The starting design is a 119-residue nanobody, modelled against the beta-like region of a bacterial DNA polymerase. All three of its CDR loops reach the target, and some framework residues join in. Structures and changes in binding are all computed, and none was measured in the lab.

Target sequence: MAEIAASIRNSVDLFLAAVKTSYPLTAAYLYGSYAKGTATPWSDIDLALILRTFLHDPYEDQVSLMRLAARIDDRIEPLPFTEDTFTPNNPLVYEIQRYGIPWHDESLASDKPRKISHV

Starting nanobody: QVQLVESGGGLVQAGGSLRLSCAASGSIGRIYLMGWYRQAPGKQRELVATIFRTGYIIYADSVKGRFTISRDNAKNTVYLQMNSLKPEDTAVYYCRHVALARGDLPEYWGQGTQVTVSS

A model of the two together, with the target as the first chain:
């Protein structure tokens, strides 16, 4: 697995927190050069966003997510899916499902029992 | 000045086919997102198909299996092949593009082309 720089992790965490205020986000995957460990300072931060549903339509939602990303870190390139569209018959989805890094932060976890980790 | 110009609309009998084209004129920058919308009289405009920068495609359920979106990036042109047309496909069809330009996401709409499907 590729190690992710702290500044990149911070940008992604801020972006996903903002996404969750307006979108029914259920999962996220890092893919592309940052997931492969081949990223340069000029590389996009490619994120697959799994939504329970599109809010308006896939076109409108993509534009809105790109604008949100630009306000936080303009290297972030979000790509929204639903479970119905996140299927491996598309080569990109196959790559994300096989080689993408599931992104875990507190805003995506449905169960976050901090005290349970001490038990 | 940038304009999107649709062509290929017209009158066709049910079961027939049409191919719509949408070409950008002028300096539009790098096109990021392309799509087709339609609006029937008295109805809200709806997304028909979109093609993402990555080549990922989403169709409206009502057109899956009958319509095919494609693009020619060298010509900044998007196409919509419409087969097995139904009277319910009667609408004005609009193309829509989003470009990447100077830290902004400018959006462009075509003027629309009429498609009429007679029973």
């Amino acid at each position: 697995m590729a190690e992710i720089a702290a500044s990149i992790r911070n940008s992604v965490d801020l972006f996903l927190a903002a996404v969750k205020t307006s979108y029914p986000l259920t999962a996220a995957y890092l893919y592309g050069s940052y997931a492969k460990g081949t990223a340069t300072p000029w590389s996009d931060i490619d994120l697959a966003l799994i939504l329970r549903t599109f809010l308006h339509d896939p076109y409108e939602d993509q534009v809105s997510l790109m604008r949100l990303a630009a306000r936080i870190d303009d290297r972030i390139e979000p790509l929204p899916f639903t479970e119905d569209t996140f299927t491996p018959n598309n080569p990109l989805v196959y790559e994300i499902q096989r080689y993408g890094i599931p992104w875990h932060d507190e805003s995506l976890a449905s169960d976050k029992p901090r005290k349970i980790s001490h038990v | 000045q940038v304009q999107l110009v649709e062509s290929g609309g017209g009158l066709v009998q049910a079961g027939g086919s049409l191919r719509l084209s949408c070409a950008a004129s002028g300096s539009i920058g790098r096109i990021y997102l392309m799509g087709w919308y339609r609006q029937a009289p008295g109805k809200q405009r709806e997304l028909v198909a979109t093609i993402f920068r990555t080549g990922y495609i989403i169709y409206a359920d009502s057109v899956k299996g009958r319509f095919t979106i494609s693009r020619d990036n060298a010509k900044n042109t998007v196409y919509l092949q419409m087969n097995s047309l139904k009277p319910e496909d009667t609408a004005v069809y609009y193309c829509r593009h989003v470009a990447l330009a100077r830290g902004d996401l400018p959006e462009y709409w075509g003027q629309g082309t009429q498609v009429t499907v007679s029973s």

Numbering runs sequentially along each chain rather than following an antibody scheme. The binder gathers around a target helix bearing Tyr59, Gln62 and Met66, while CDR2 reaches across to the strand carrying Leu79 and Phe81. Each trial edits the best design so far, called the parent, and is compared with it.

## Trial 1: Position 96

With Arg96 to Lys in CDR3, the binder's predicted hold on the target loosens sharply. Arg96 lies against the target's Tyr59 and forms a salt bridge with Glu60, whereas the lysine variant cannot be placed reliably. Lysine keeps the charge, so arginine's reach and flat guanidinium group probably matter too.

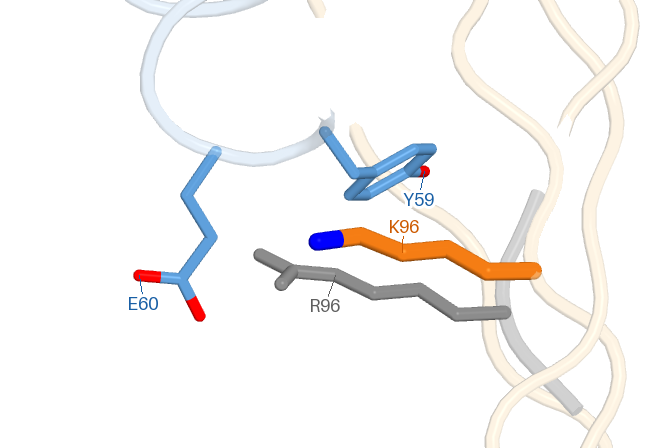
Arg96 to Lys beside Tyr59 and Glu60, with the old side chain gray, the new one orange and target residues blue. The close-ups each come from a single predicted structure, whose polar contacts are dashed; the text goes by what most predictions agree on, which may be fewer bonds.

## Trial 2: Position 33

Changing Leu33 to Arg in CDR1 is predicted to destabilize the complex severely. Leucine nestles against the target's Tyr59 and Gln62, and with arginine no dependable binding arrangement emerges. A long, charged side chain seems a poor fit for this close-packed spot.

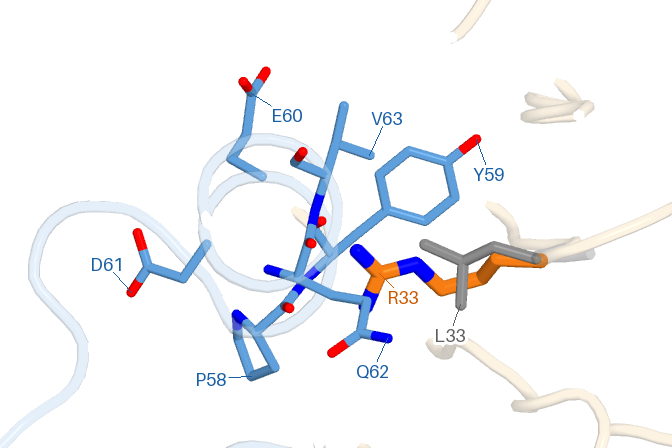
Leu33 to Arg, overlaid on the parent's pose near the target's Tyr59, Glu60 and Gln62.

## Trial 3: Positions 32, 33 and 35

In the presence of Tyr32 to Trp, Leu33 to Ala and Gly35 to His, modelled binding appears greatly diminished. In the parent, Tyr32 rests on the target's Met66 and hydrogen-bonds to Gln62 and Glu77, while Leu33 meets Tyr59 and Gly35 grazes it. The variant's placement is uncertain, and these CDR1 edits cannot be judged separately.

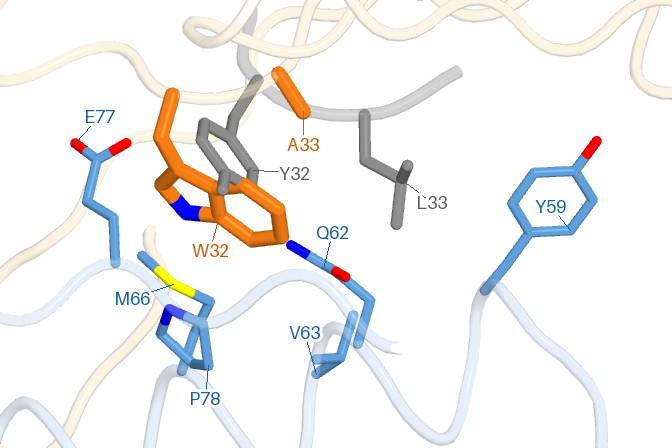
Tyr32 to Trp and Leu33 to Ala, with the target's Tyr59, Gln62, Met66 and Glu77.

## Trial 4: Position 56

Owing to Tyr56 to Glu in CDR2, the predicted complex weakens drastically. The tyrosine leans on the target's Phe81 and Asn90 and hydrogen-bonds to Thr85. The glutamate variant finds no convincing fit, plausibly because a carboxylate replaces a ring beside a nonpolar surface.

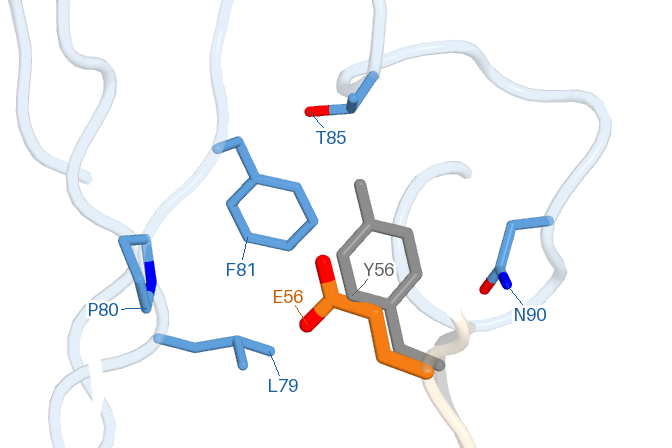
Tyr56 to Glu, overlaid on the parent's pose beside the target's Phe81, Thr85 and Asn90.

## Trial 5: Position 33

According to the structural model, Leu33 to Phe greatly decreases binding. Leucine's fit against the target's Tyr59 and Gln62 again gives way to an unresolved pose. Phenylalanine is hydrophobic, so together with the arginine result this suggests that size and shape matter here.

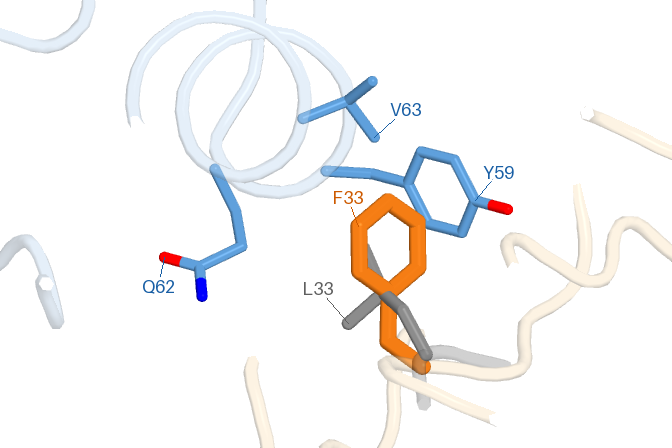
Leu33 to Phe, overlaid on the parent's pose by the target's Tyr59, Gln62 and Val63.

## Trial 6: Position 56

With Tyr56 to His, the predicted hold is about the same. Histidine gives up the hydrogen bonds to the target's Thr85, but stays against Phe81 and hydrogen-bonds to Asn90. Set beside glutamate, this suggests that a ring matters more than tyrosine's particular hydrogen bonds. With no clear gain, the parent keeps Tyr56.

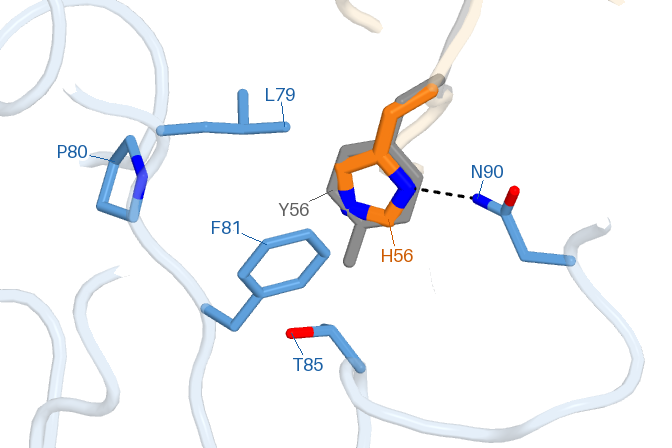
Tyr56 to His among the target's Phe81, Thr85 and Asn90.

## Trial 7: Positions 35, 52 and 107

Together, Gly35 to Lys, Phe52 to Tyr and Glu107 to Asn are predicted to destabilize the complex badly. The parent's Gly35 sits close to the target's Tyr59, Phe52 tucks among Pro58, Gln62, Leu79 and Pro80, and Glu107 pairs with Arg67. The variant has no trustworthy pose. Crowding, a buried hydroxyl or the lost salt bridge could each contribute.

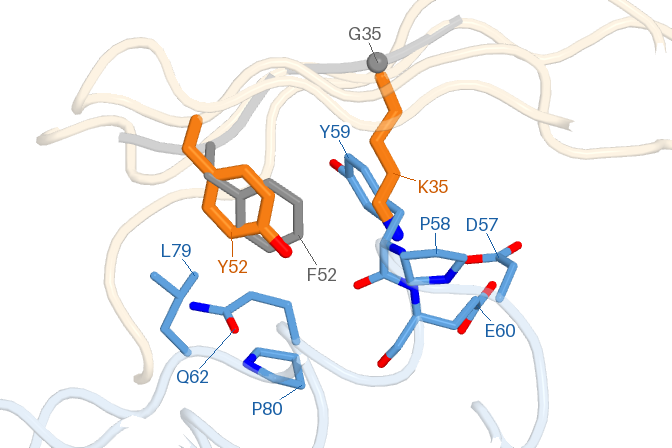
Phe52 to Tyr and Gly35 to Lys, overlaid on the parent's pose near the target's Pro58, Tyr59, Gln62 and Leu79.

## Trial 8: Position 50

In the presence of Thr50 to Ser in CDR2, predicted binding appears diminished. Both side chains touch the target's Tyr59, but the binder's Tyr56 loses its hydrogen bonds to Thr85 and meets Leu79, while Ile58 leaves the target's Phe54. Threonine's extra methyl may help seat CDR2.

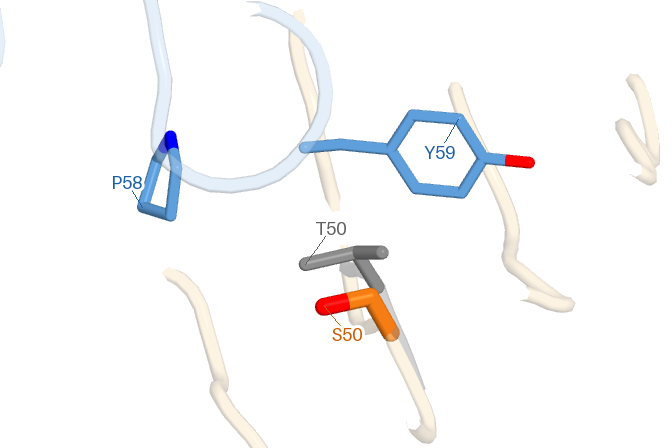
Thr50 to Ser next to the target's Pro58 and Tyr59.

## Trial 9: Positions 35, 50 and 105

Owing to Gly35 to Leu, Thr50 to Asp and Leu105 to Pro, the modelled complex weakens greatly. The first two edits put bulk and charge near the target's Tyr59. The third replaces a CDR3 leucine that covers Met66 and Arg67 and makes a backbone hydrogen bond to Arg67. The variant cannot be positioned with confidence, and no single edit can be blamed.

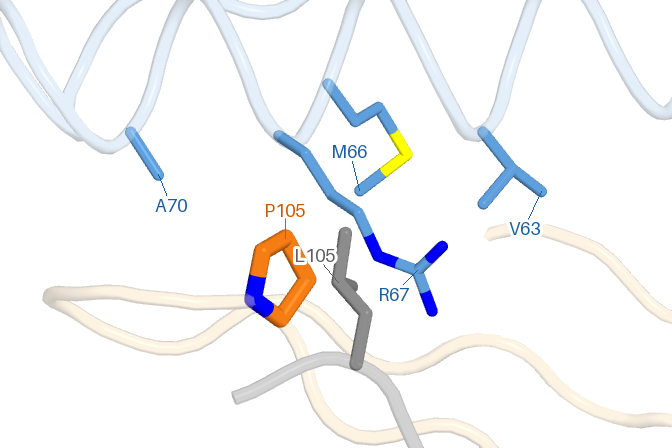
Leu105 to Pro near the target's Val63, Met66 and Arg67.

## Trial 10: Position 98

According to the structural model, Val98 to Asp in CDR3 increases binding. Aspartate keeps valine's packing and backbone hydrogen bond with the target's Tyr59, adds a further hydrogen bond to it, and touches Val63. The backbones of the binder's Leu33 and Arg96 now also bond to Tyr59, while His97 loses that link and Tyr32 loses its hydrogen bond to Gln62.

A short side chain that accepts hydrogen bonds seems well suited to this tyrosine. The Asp98 variant becomes the parent.

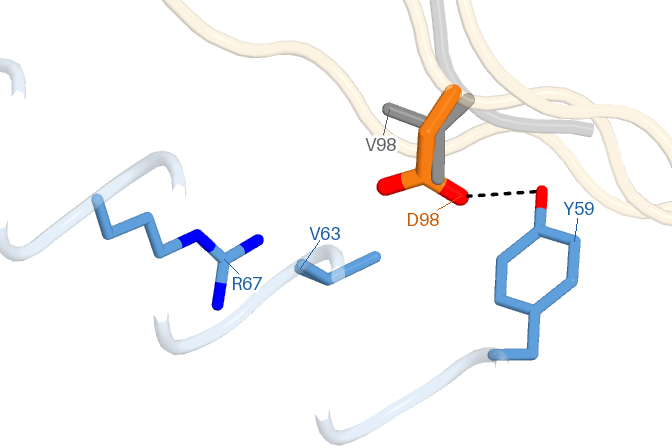
Val98 to Asp with the target's Tyr59, Val63 and Arg67.

## Trial 11: Positions 32, 58 and 103

With Tyr32 to Phe, Ile58 to Gln and Gly103 to Tyr, the predicted hold tightens. Phe32 lies against the target's Gln62 and Met66 just as the tyrosine does in the parent, so the hydroxyl looks dispensable. Gln58, in CDR2, stays on Pro58 and trades Phe54 for the more polar Thr85. Position 103, in CDR3, makes no consistent contact either way.

The binder's Arg53 also gains a salt bridge to Asp44. The credit cannot be divided, and all three edits carry forward.

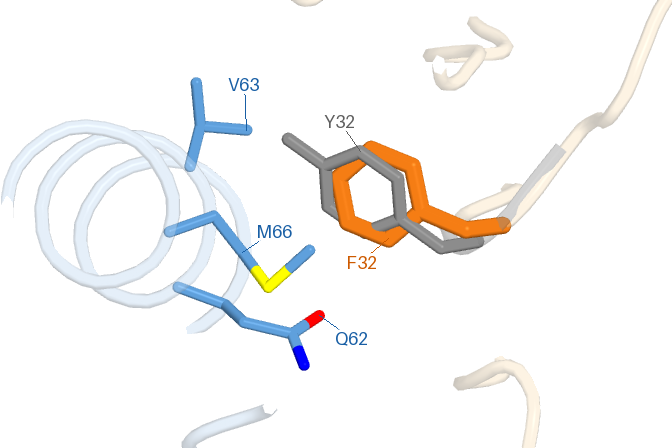
Tyr32 to Phe against the target's Gln62, Val63 and Met66.

## Trial 12: Positions 32, 56 and 100

The computed outcome of Phe32 to Ile, Tyr56 to Pro and Leu100 to Met is a much less stable complex. Ile32 keeps the target's Met66 but loses Gln62. Tyr56 by now spans Leu79, Phe81, Asn90 and Leu92, of which proline retains only Leu79. In CDR3, Met100 merely brushes Met66, where leucine sits firmly. Packing thins at every edited site, which probably explains the combined loss.

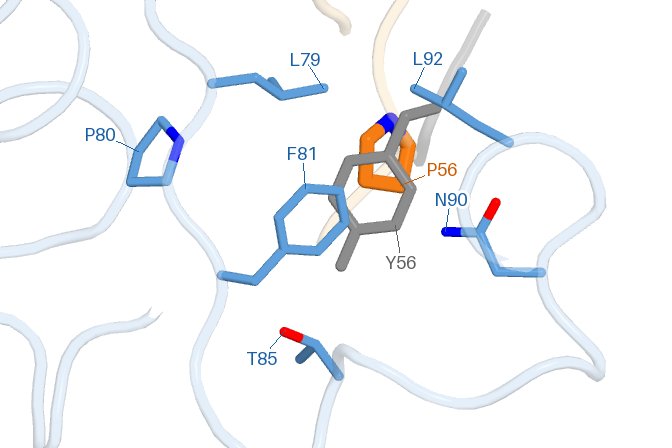
Tyr56 to Pro amid the target's Leu79, Phe81, Asn90 and Leu92.

## Trial 13: Positions 52, 53 and 98

In the presence of Phe52 to Ala, Arg53 to Asn and Asp98 to Val, modelled binding appears far weaker. Alanine scarcely reaches the target's Gln62 and Leu79 and loses Pro58. Asparagine forfeits the salt bridges to Asp44, Asp46 and Glu77, and valine drops the side-chain hydrogen bond to Tyr59. New salt bridges from the binder's Arg30 to Glu77 and Glu107 to Arg67 evidently do not compensate.

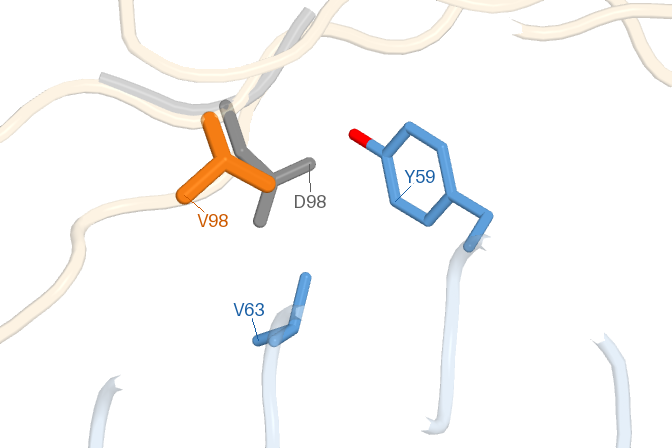
Asp98 to Val beside the target's Tyr59 and Val63.

## Trial 14: Positions 57, 101 and 105

After Ile57 to Ala, Ala101 to Glu and Leu105 to Val, the predicted complex stays about as strong as before. Positions 57 in CDR2 and 101 in CDR3 have no lasting target contact in either form. Val105 still covers the target's Met66 and Arg67 and adds a backbone hydrogen bond to Arg67, while the binder's Phe52 and Gln58 slip off Pro58. A smaller aliphatic residue seems adequate at 105, but the parent stands.

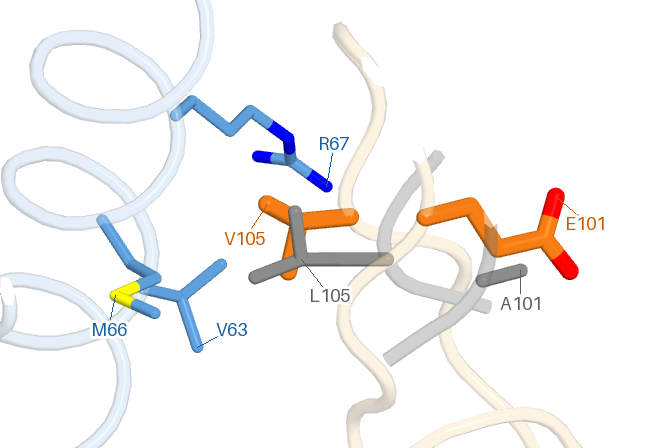
Leu105 to Val and Ala101 to Glu, with the target's Val63, Met66 and Arg67.

## Trial 15: Positions 33, 52 and 56

According to the structural model, Leu33 to Phe, Phe52 to Leu and Tyr56 to Trp decrease binding steeply. The binder shifts: Phe33 keeps only the target's Tyr59, Leu52 keeps only Pro58, and Trp56 leaves the Phe81 patch for Pro58. Framework Tyr37 loses Asp57 and Tyr59, although the binder's Arg30 finds Asp46 and Glu77. Phe33 fares badly alone, so this says little about the other two edits.

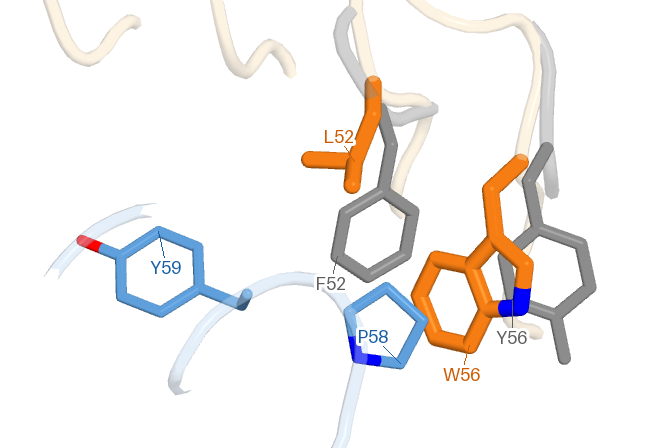
Tyr56 to Trp and Phe52 to Leu near the target's Pro58 and Tyr59, with the parent overlaid on the new pose.

## Trial 16: Position 54

With Thr54 to Asn in CDR2, the predicted hold is essentially unchanged. Both residues only skim the target's Tyr31, Leu79 and Leu92, so this edge position likely contributes little. The binder's Phe32 eases off Gln62 and Arg53 loses some packing with Glu77, at no clear cost. Thr54 stays.

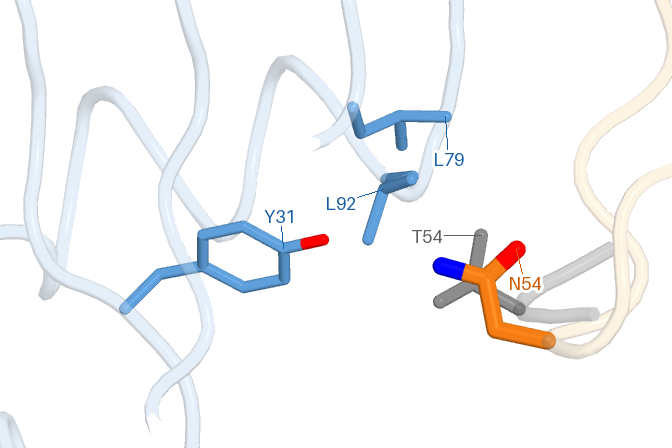
Thr54 to Asn near the target's Tyr31, Leu79 and Leu92.

## What this target wants

The best design comes from trial 11 and carries Tyr32 to Phe, Ile58 to Gln, Val98 to Asp and Gly103 to Tyr. It is predicted to bind far better than the start, with a confidently modelled interface.

Final nanobody: QVQLVESGGGLVQAGGSLRLSCAASGSIGRIFLMGWYRQAPGKQRELVATIFRTGYIQYADSVKGRFTISRDNAKNTVYLQMNSLKPEDTAVYYCRHDALARYDLPEYWGQGTQVTVSS

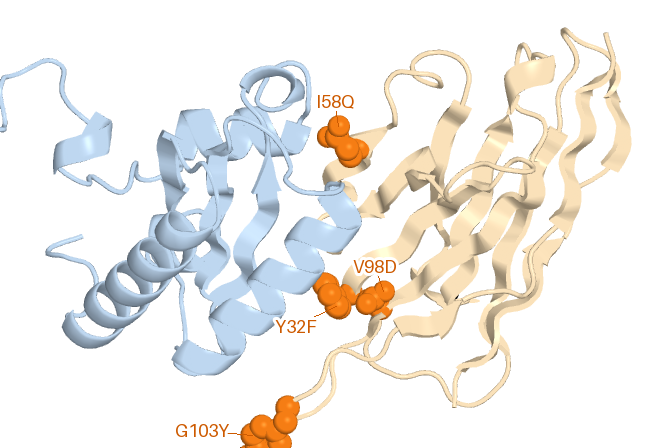
The whole final complex, with the target pale blue, the binder pale orange and side chains that differ from the start as orange spheres.

Above all, the predictions favor a close fit around the target's Tyr59. That means leucine at binder position 33, arginine at 96 to reach Glu60 as well, and aspartate at 98 for hydrogen bonding. Framework Tyr37 and Leu47 complete the enclosure, and threonine is preferred to serine at 50.

Farther out, the favored design has aromatic rings at 32 against Gln62 and Met66, at 52 between Pro58 and Leu79, and at 56 against Phe81, where histidine also serves. Arg53 meets the acidic Asp44, Asp46 and Glu77, and aliphatic residues at 100 and 105 cover Met66. Apart from position 56, these preferences rest on contacts and grouped edits, so they are less certain. Binder positions 54, 57 and 101 look tolerant.

The predictions argue against arginine or phenylalanine at 33, lysine at 96 and glutamate at 56. Enlarging Gly35 also looks risky, though it is never tested alone. Near Tyr59, even a chemically conservative edit can be costly, so the fit should be judged by shape as well as by charge and hydrophobicity.